# Nanobody swaps against a Flavobacteriales DUF4919 domain-containing protein

Target, a DUF4919 domain-containing protein from Flavobacteriales: MSENDKKLIPYFQSKDLKKSDYAEIIKISNASLKEFPLNLRVMNFLGYIYHLDGNEAMANKVSHNFYGLFSAIFSSGDGRDCKTGFHVISVSHEYVVMNMLELEIASQGLSGDCDYLSLPKDKYKLPGVYFNITKLKEKGFDF

Starting nanobody, numbered sequentially along the chain: DVQLQASGGGSVQAGGSLRLSCVASQNGILNYIVGWYRQVPGSQRERVALITYGFAIYAGSVEGRFTISRDNAKNSIYLQMNNLKPEDSAVYYCRATRGPEYWGQGTQVTVSS

Every structure and binding effect described here is computed, not measured.

## CDR2 and CDR3 at the target's helices

True or false: swapping Thr52Tyr in CDR2 and Gly99Ser in CDR3 weakens the starting nanobody's binding? False: predicted binding is stronger, and this mutant becomes the current lead. Thr52 rests against the target's helical Phe70 and Phe74, while the larger Tyr52 also reaches Tyr67 and Ser71. Residue 99 shifts from grazing the target's Tyr67 to grazing its Tyr48 and His51. The binder's Thr97 gains a backbone hydrogen bond to Tyr67, and its Tyr53 leaves Phe70. A ring covering an aromatic patch is a plausible cause, but the swaps arrive together.

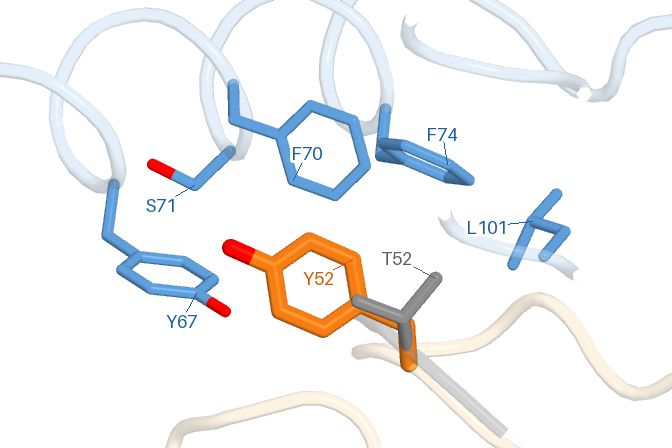
Thr52Tyr is shown near the target's Tyr67, Phe70, Ser71 and Phe74, with the old side chain gray, the new one orange and target residues blue. Here and below, any dashes link polar atoms that lie close in one sampled model; the text counts only contacts that most of the models share.

Is binding stronger or weaker with Tyr53His in CDR2? Neither: it is predicted to be about equal, so Tyr53 stays. Histidine keeps tyrosine's contact with the target's Ser71 and adds Phe74, suggesting that a smaller, more polar ring serves equally well here.

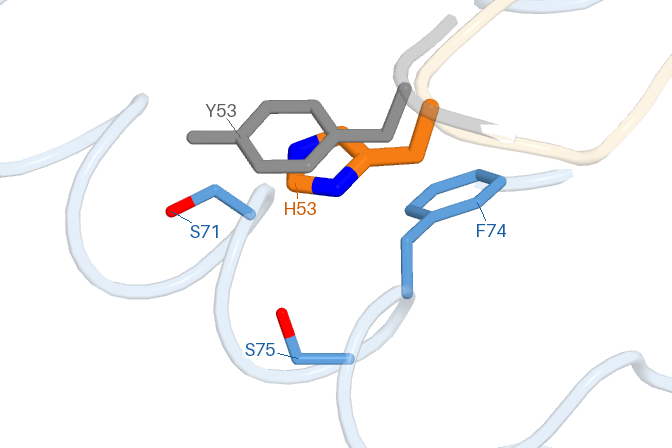
Tyr53His is shown beside the target's Ser71, Phe74 and Ser75.

Is the Leu50Phe mutant, changed in CDR2, better, worse or tied? It is predicted to be better and becomes the current lead. Leu50 touches the target's Leu101, whereas Phe50 spans Leu101 and Leu103. Covering both leucines with a nonpolar ring probably outweighs the losses elsewhere, which include the hydrogen bond from the binder's Tyr37 to the target's Glu102.

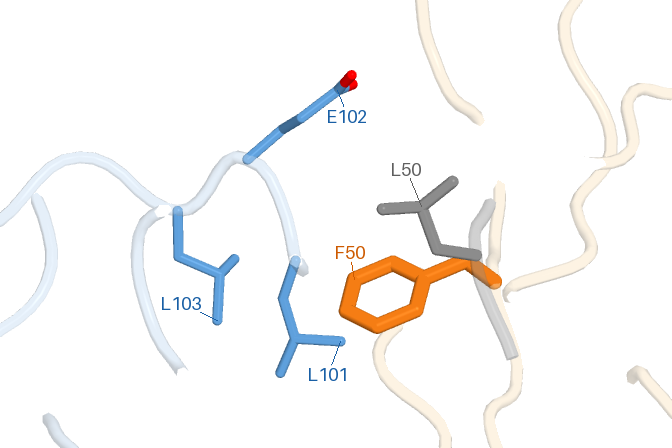
Leu50Phe is shown with the target's Leu101, Glu102 and Leu103.

Does the Tyr52Asn mutant bind the target more tightly than the current lead? No, predicted binding is far weaker, and the swap is dropped. Tyr52 lies across the target's Phe70, Ser71 and Phe74, but the mutant has no reliable placement from which to read contacts. A short, polar amide is presumably a poor cover for this aromatic surface.

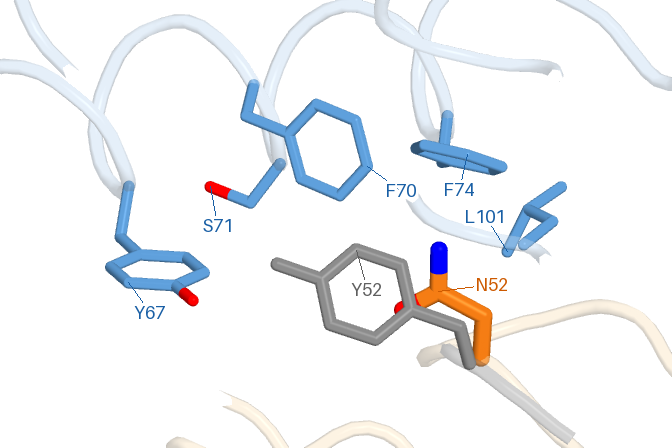
Tyr52Asn is laid onto the earlier design's pose, near the target's Tyr67, Phe70, Ser71 and Phe74.

Can a mutant with Arg95Lys and Arg98Asp, both in CDR3, out-bind the current lead? No, it falls far short in the predictions. Lys95 keeps the salt bridge to the target's Glu102, but Asp98 only brushes the target's Tyr67, which Arg98 leans against. Arginine's long, flat-tipped cation suits an aromatic ring better than a short acid does, so position 98 is the likelier cause, though neither swap is isolated. The binder's Tyr37 regains its hydrogen bond to Glu102 without rescuing the mutant.

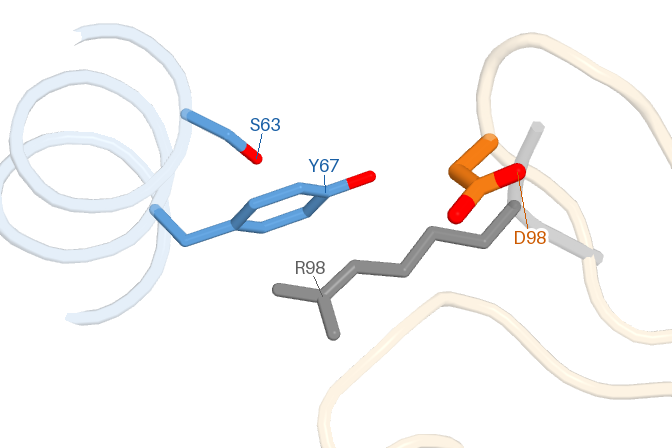
Arg98Asp is shown beside the target's Ser63 and Tyr67.

True or false: Tyr52Asn combined with Arg95Trp weakens binding? True: it is predicted to be far weaker, and no trustworthy complex emerges. The swaps remove the ring lying on the target's Phe70 and Phe74 and the charge paired with its Glu102. Tyr52Asn already does great harm alone, so this says little about tryptophan at 95.

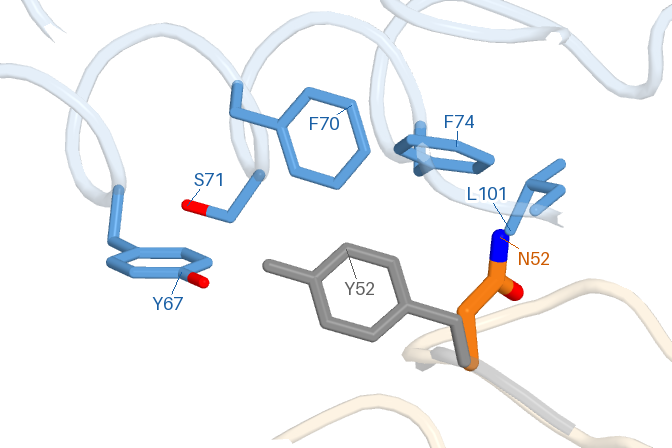
The Tyr52Asn swap of this pair is laid onto the earlier design's pose, near the target's Phe70, Ser71 and Phe74.

## CDR2 at the target's loops

Which word fits binding after Tyr58Arg in CDR2, stronger or weaker? Neither: the prediction is about level, and Tyr58 stays. Tyrosine skims the target's Tyr124, and arginine skims both Tyr124 and Lys125, while the binder's Phe55 picks up the target's Leu126. Position 58 appears too peripheral for the added charge to matter.

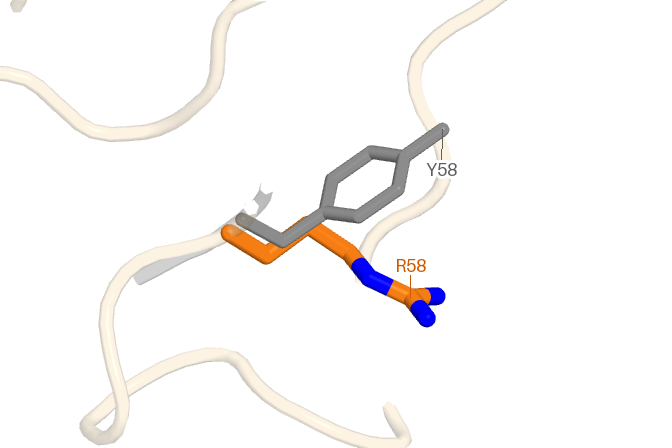
Tyr58Arg is shown with no target residue close enough to draw.

Does the Phe55Tyr mutant, changed in CDR2, count as better, worse or a tie? It is far worse in predicted binding. Phe55 nestles among the target's Phe74, Phe86 and Leu101. Tyr55 keeps these neighbors and adds the target's Asp78, and the binder's Tyr37 again bonds to Glu102. The contacts do not explain the drop, though burying a hydroxyl in a greasy pocket may be costly.

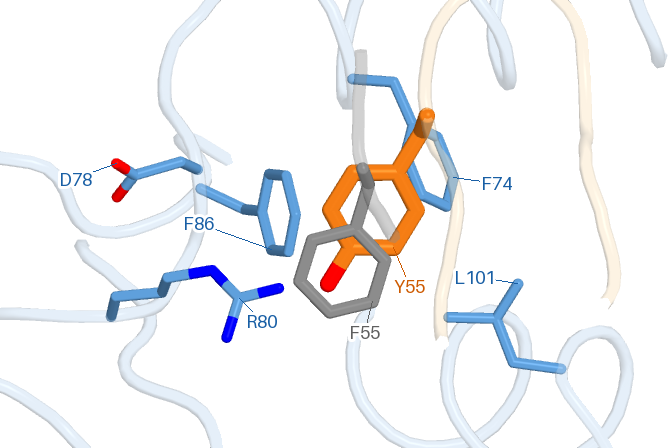
Phe55Tyr is shown among the target's Phe74, Asp78, Phe86 and Leu101.

Does the Phe55Val mutant hold the target more tightly than the current lead? No, modelled binding is far weaker, and its position on the target is uncertain. Valine is nonpolar but probably too small to bridge the target's Phe74, Phe86 and Leu101 as phenylalanine does.

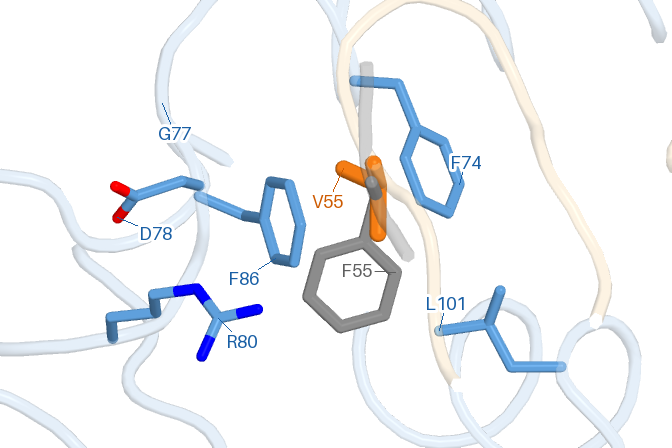
Phe55Val is shown near the target's Phe74, Phe86 and Leu101.

Can the Phe55Ile mutant out-bind the current lead? No, it is predicted to fall far short, also without a dependable placement. Isoleucine is larger than valine but still branched, so the pocket formed by the target's Phe74, Phe86 and Leu101 seems to need a flat ring as well as a nonpolar surface.

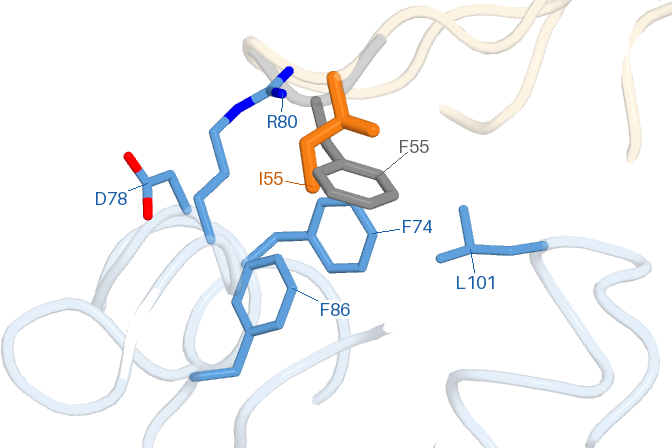
Phe55Ile is shown near the target's Phe74, Phe86 and Leu101.

## CDR1 and the base and tip of CDR3

True or false: Leu30Glu in CDR1, together with Ser99Gly in CDR3, weakens binding? False: predicted binding strengthens, and both swaps enter the current lead. Neither leucine nor glutamate at 30 makes lasting contact with the target. Ser99 has none by now either, while the restored Gly99 forms a backbone hydrogen bond to the target's Tyr67. The binder's framework Arg47 also gains a salt bridge to the target's Glu102. Glycine's flexibility may let the loop settle against the helix, but an indirect effect of Glu30 cannot be excluded.

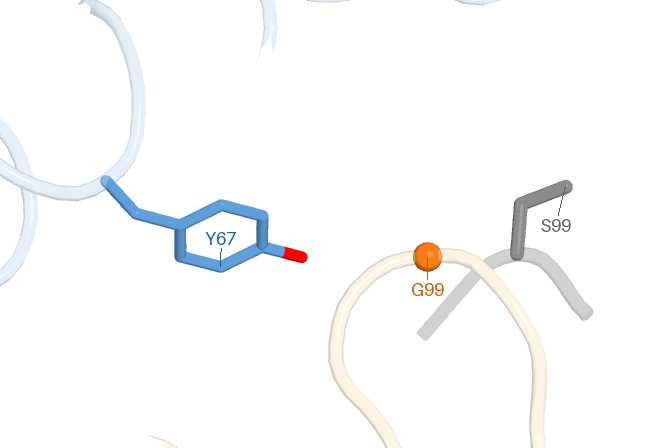
Ser99Gly is shown beside the target's Tyr67.

Is binding stronger or weaker with Val34Ala in CDR1? Neither: it is computed to be about the same, and Val34 stays. Neither side chain holds a contact with the target, which probably explains why trimming it matters so little.

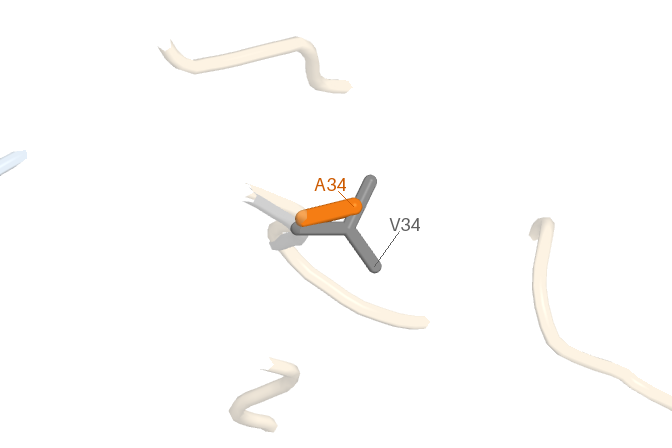
Val34Ala is shown with no target residue near enough to draw.

## CDR2 and CDR3 around the target's Leu101 and beyond

Is the mutant carrying Phe50Tyr and Arg95Ser better, worse or tied? It is predicted to be far worse. Tyr50 still touches the target's Leu101 and hydrogen-bonds to its backbone, but gives up Leu103. Ser95 loses the salt bridge to the target's Glu102, and the binder's Arg47 loses its hydrogen bonds to the backbone of Leu101 and Glu102. The hydroxyl may be displacing Arg47, though the lost charge could matter as much.

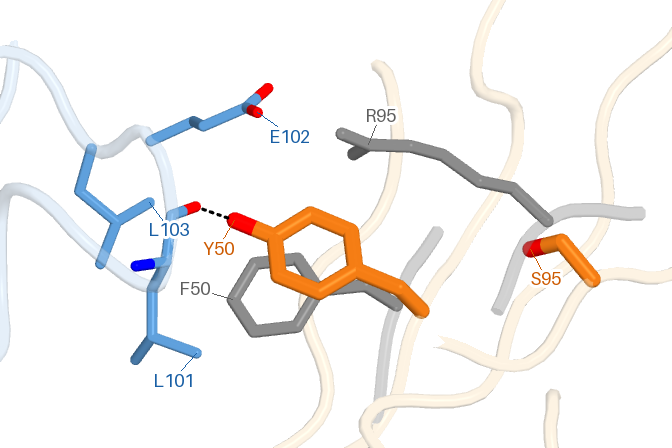
Phe50Tyr and Arg95Ser are shown with the target's Leu101, Glu102 and Leu103.

Does Ala56Ile in CDR2 give tighter binding than the current lead? No, predicted binding is essentially unchanged, so Ala56 stays. Both residues hydrogen-bond to the target's Arg80 through their own backbone, which presumably makes the side chain unimportant.

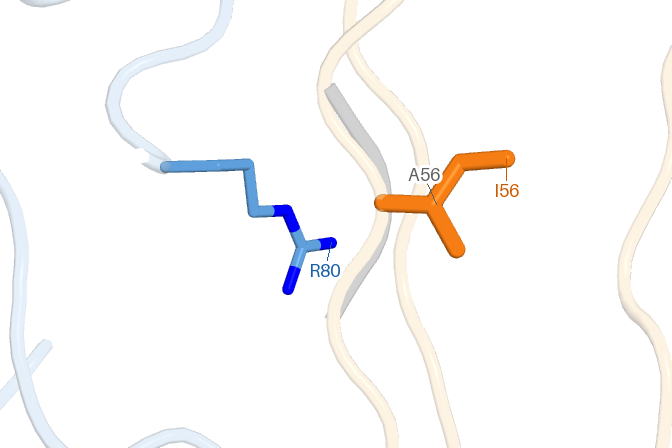
Ala56Ile is shown beside the target's Arg80.

Can Phe50Tyr paired with Arg98Trp out-bind the current lead? No, it is predicted to fall far behind, and the nanobody docks differently. Tyr50 trades the target's Leu101 and Leu103 for a hydrogen bond to the backbone of Met100. In place of arginine's contact with the target's Tyr67, Trp98 hydrogen-bonds to Asn44 and lies against Gly47, Tyr48 and His51. These new contacts apparently cannot replace the original fit, and either swap could drive the shift.

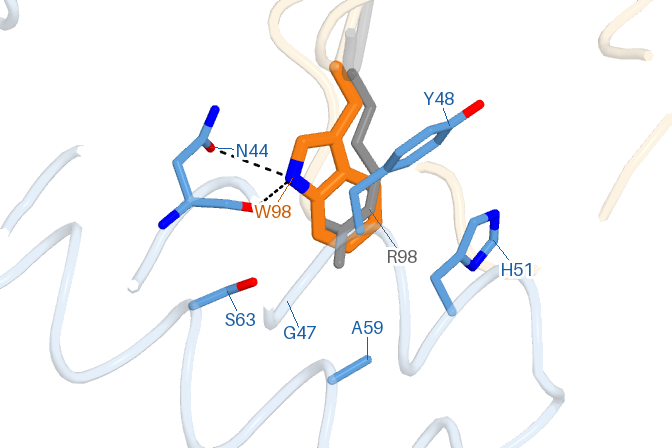
Arg98Trp is shown with the old binder laid onto the new pose, near the target's Asn44, Gly47, Tyr48 and His51.

True or false: Phe55Lys weakens binding? True: predicted binding is far weaker, with no credible docking arrangement. Lysine removes the ring from among the target's Phe74, Phe86 and Leu101 and offers this nonpolar pocket a charge, probably a poor match on both grounds.

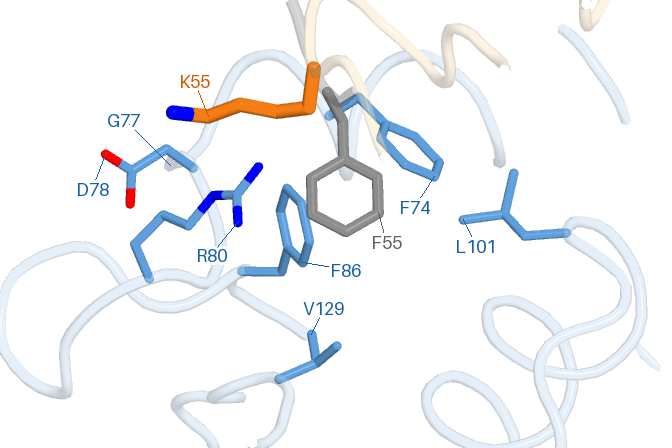
Phe55Lys is laid onto the earlier design's pose, near the target's Phe74, Asp78, Phe86 and Leu101.

Is binding stronger or weaker with Phe50Tyr and Tyr53Phe? It is predicted to be far weaker. Phe53 keeps tyrosine's contacts with the target's Ser71 and Phe74. Tyr50 again bonds to the backbone of the target's Leu101 and loses Leu103. The binder's Arg47 loses its own bond to that backbone, and its Gly60 loses a backbone bond to the target's Lys123. Since position 53 tolerates histidine and all the Tyr50 mutants fare badly, Tyr50 is the main suspect, although it is never tested alone.

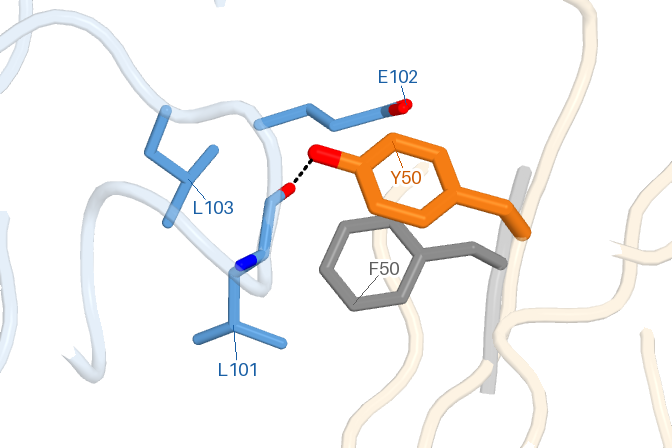
Phe50Tyr is shown with the target's Leu101, Glu102 and Leu103.

## What this target wants

The best design overall carries Leu30Glu, Leu50Phe and Thr52Tyr, with position 99 back at glycine. It is predicted to bind far better than the starting nanobody, with a confidently modelled interface.

Its sequence is: DVQLQASGGGSVQAGGSLRLSCVASQNGIENYIVGWYRQVPGSQRERVAFIYYGFAIYAGSVEGRFTISRDNAKNSIYLQMNNLKPEDSAVYYCRATRGPEYWGQGTQVTVSS

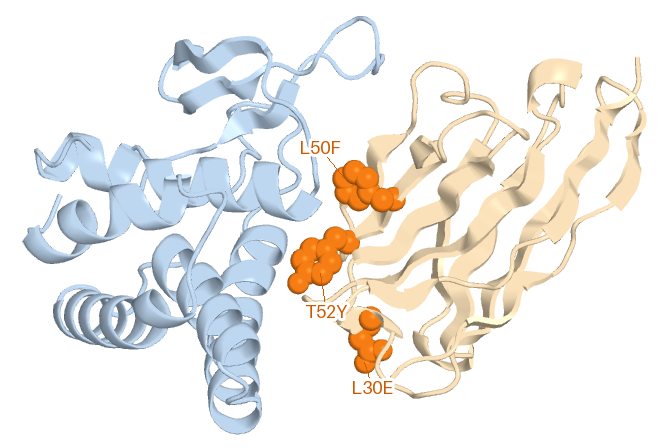
The whole final complex is shown with the target pale blue, the binder pale orange and the side chains that differ from the start as orange spheres.

The predictions favor aromatic rings in CDR2: Phe50 across the target's Leu101 and Leu103, Tyr52 on its Phe70, Ser71 and Phe74, and Phe55 among its Phe74, Phe86 and Leu101. Around these, the best design pairs the binder's Arg47 and Arg95 with the target's Glu102, and sets Arg98 and the Gly99 backbone against the target's Tyr67. Those residues look worth keeping, though none is tested alone. The binder's positions 34, 53, 56 and 58 accept the swaps tried without predicted gain.

The predictions argue against a small polar residue at 52, against hydroxyl-bearing, branched or charged replacements for Phe55, and probably against tyrosine at 50. On this target, an added hydrogen bond is not expected to make up for a disturbed nonpolar fit.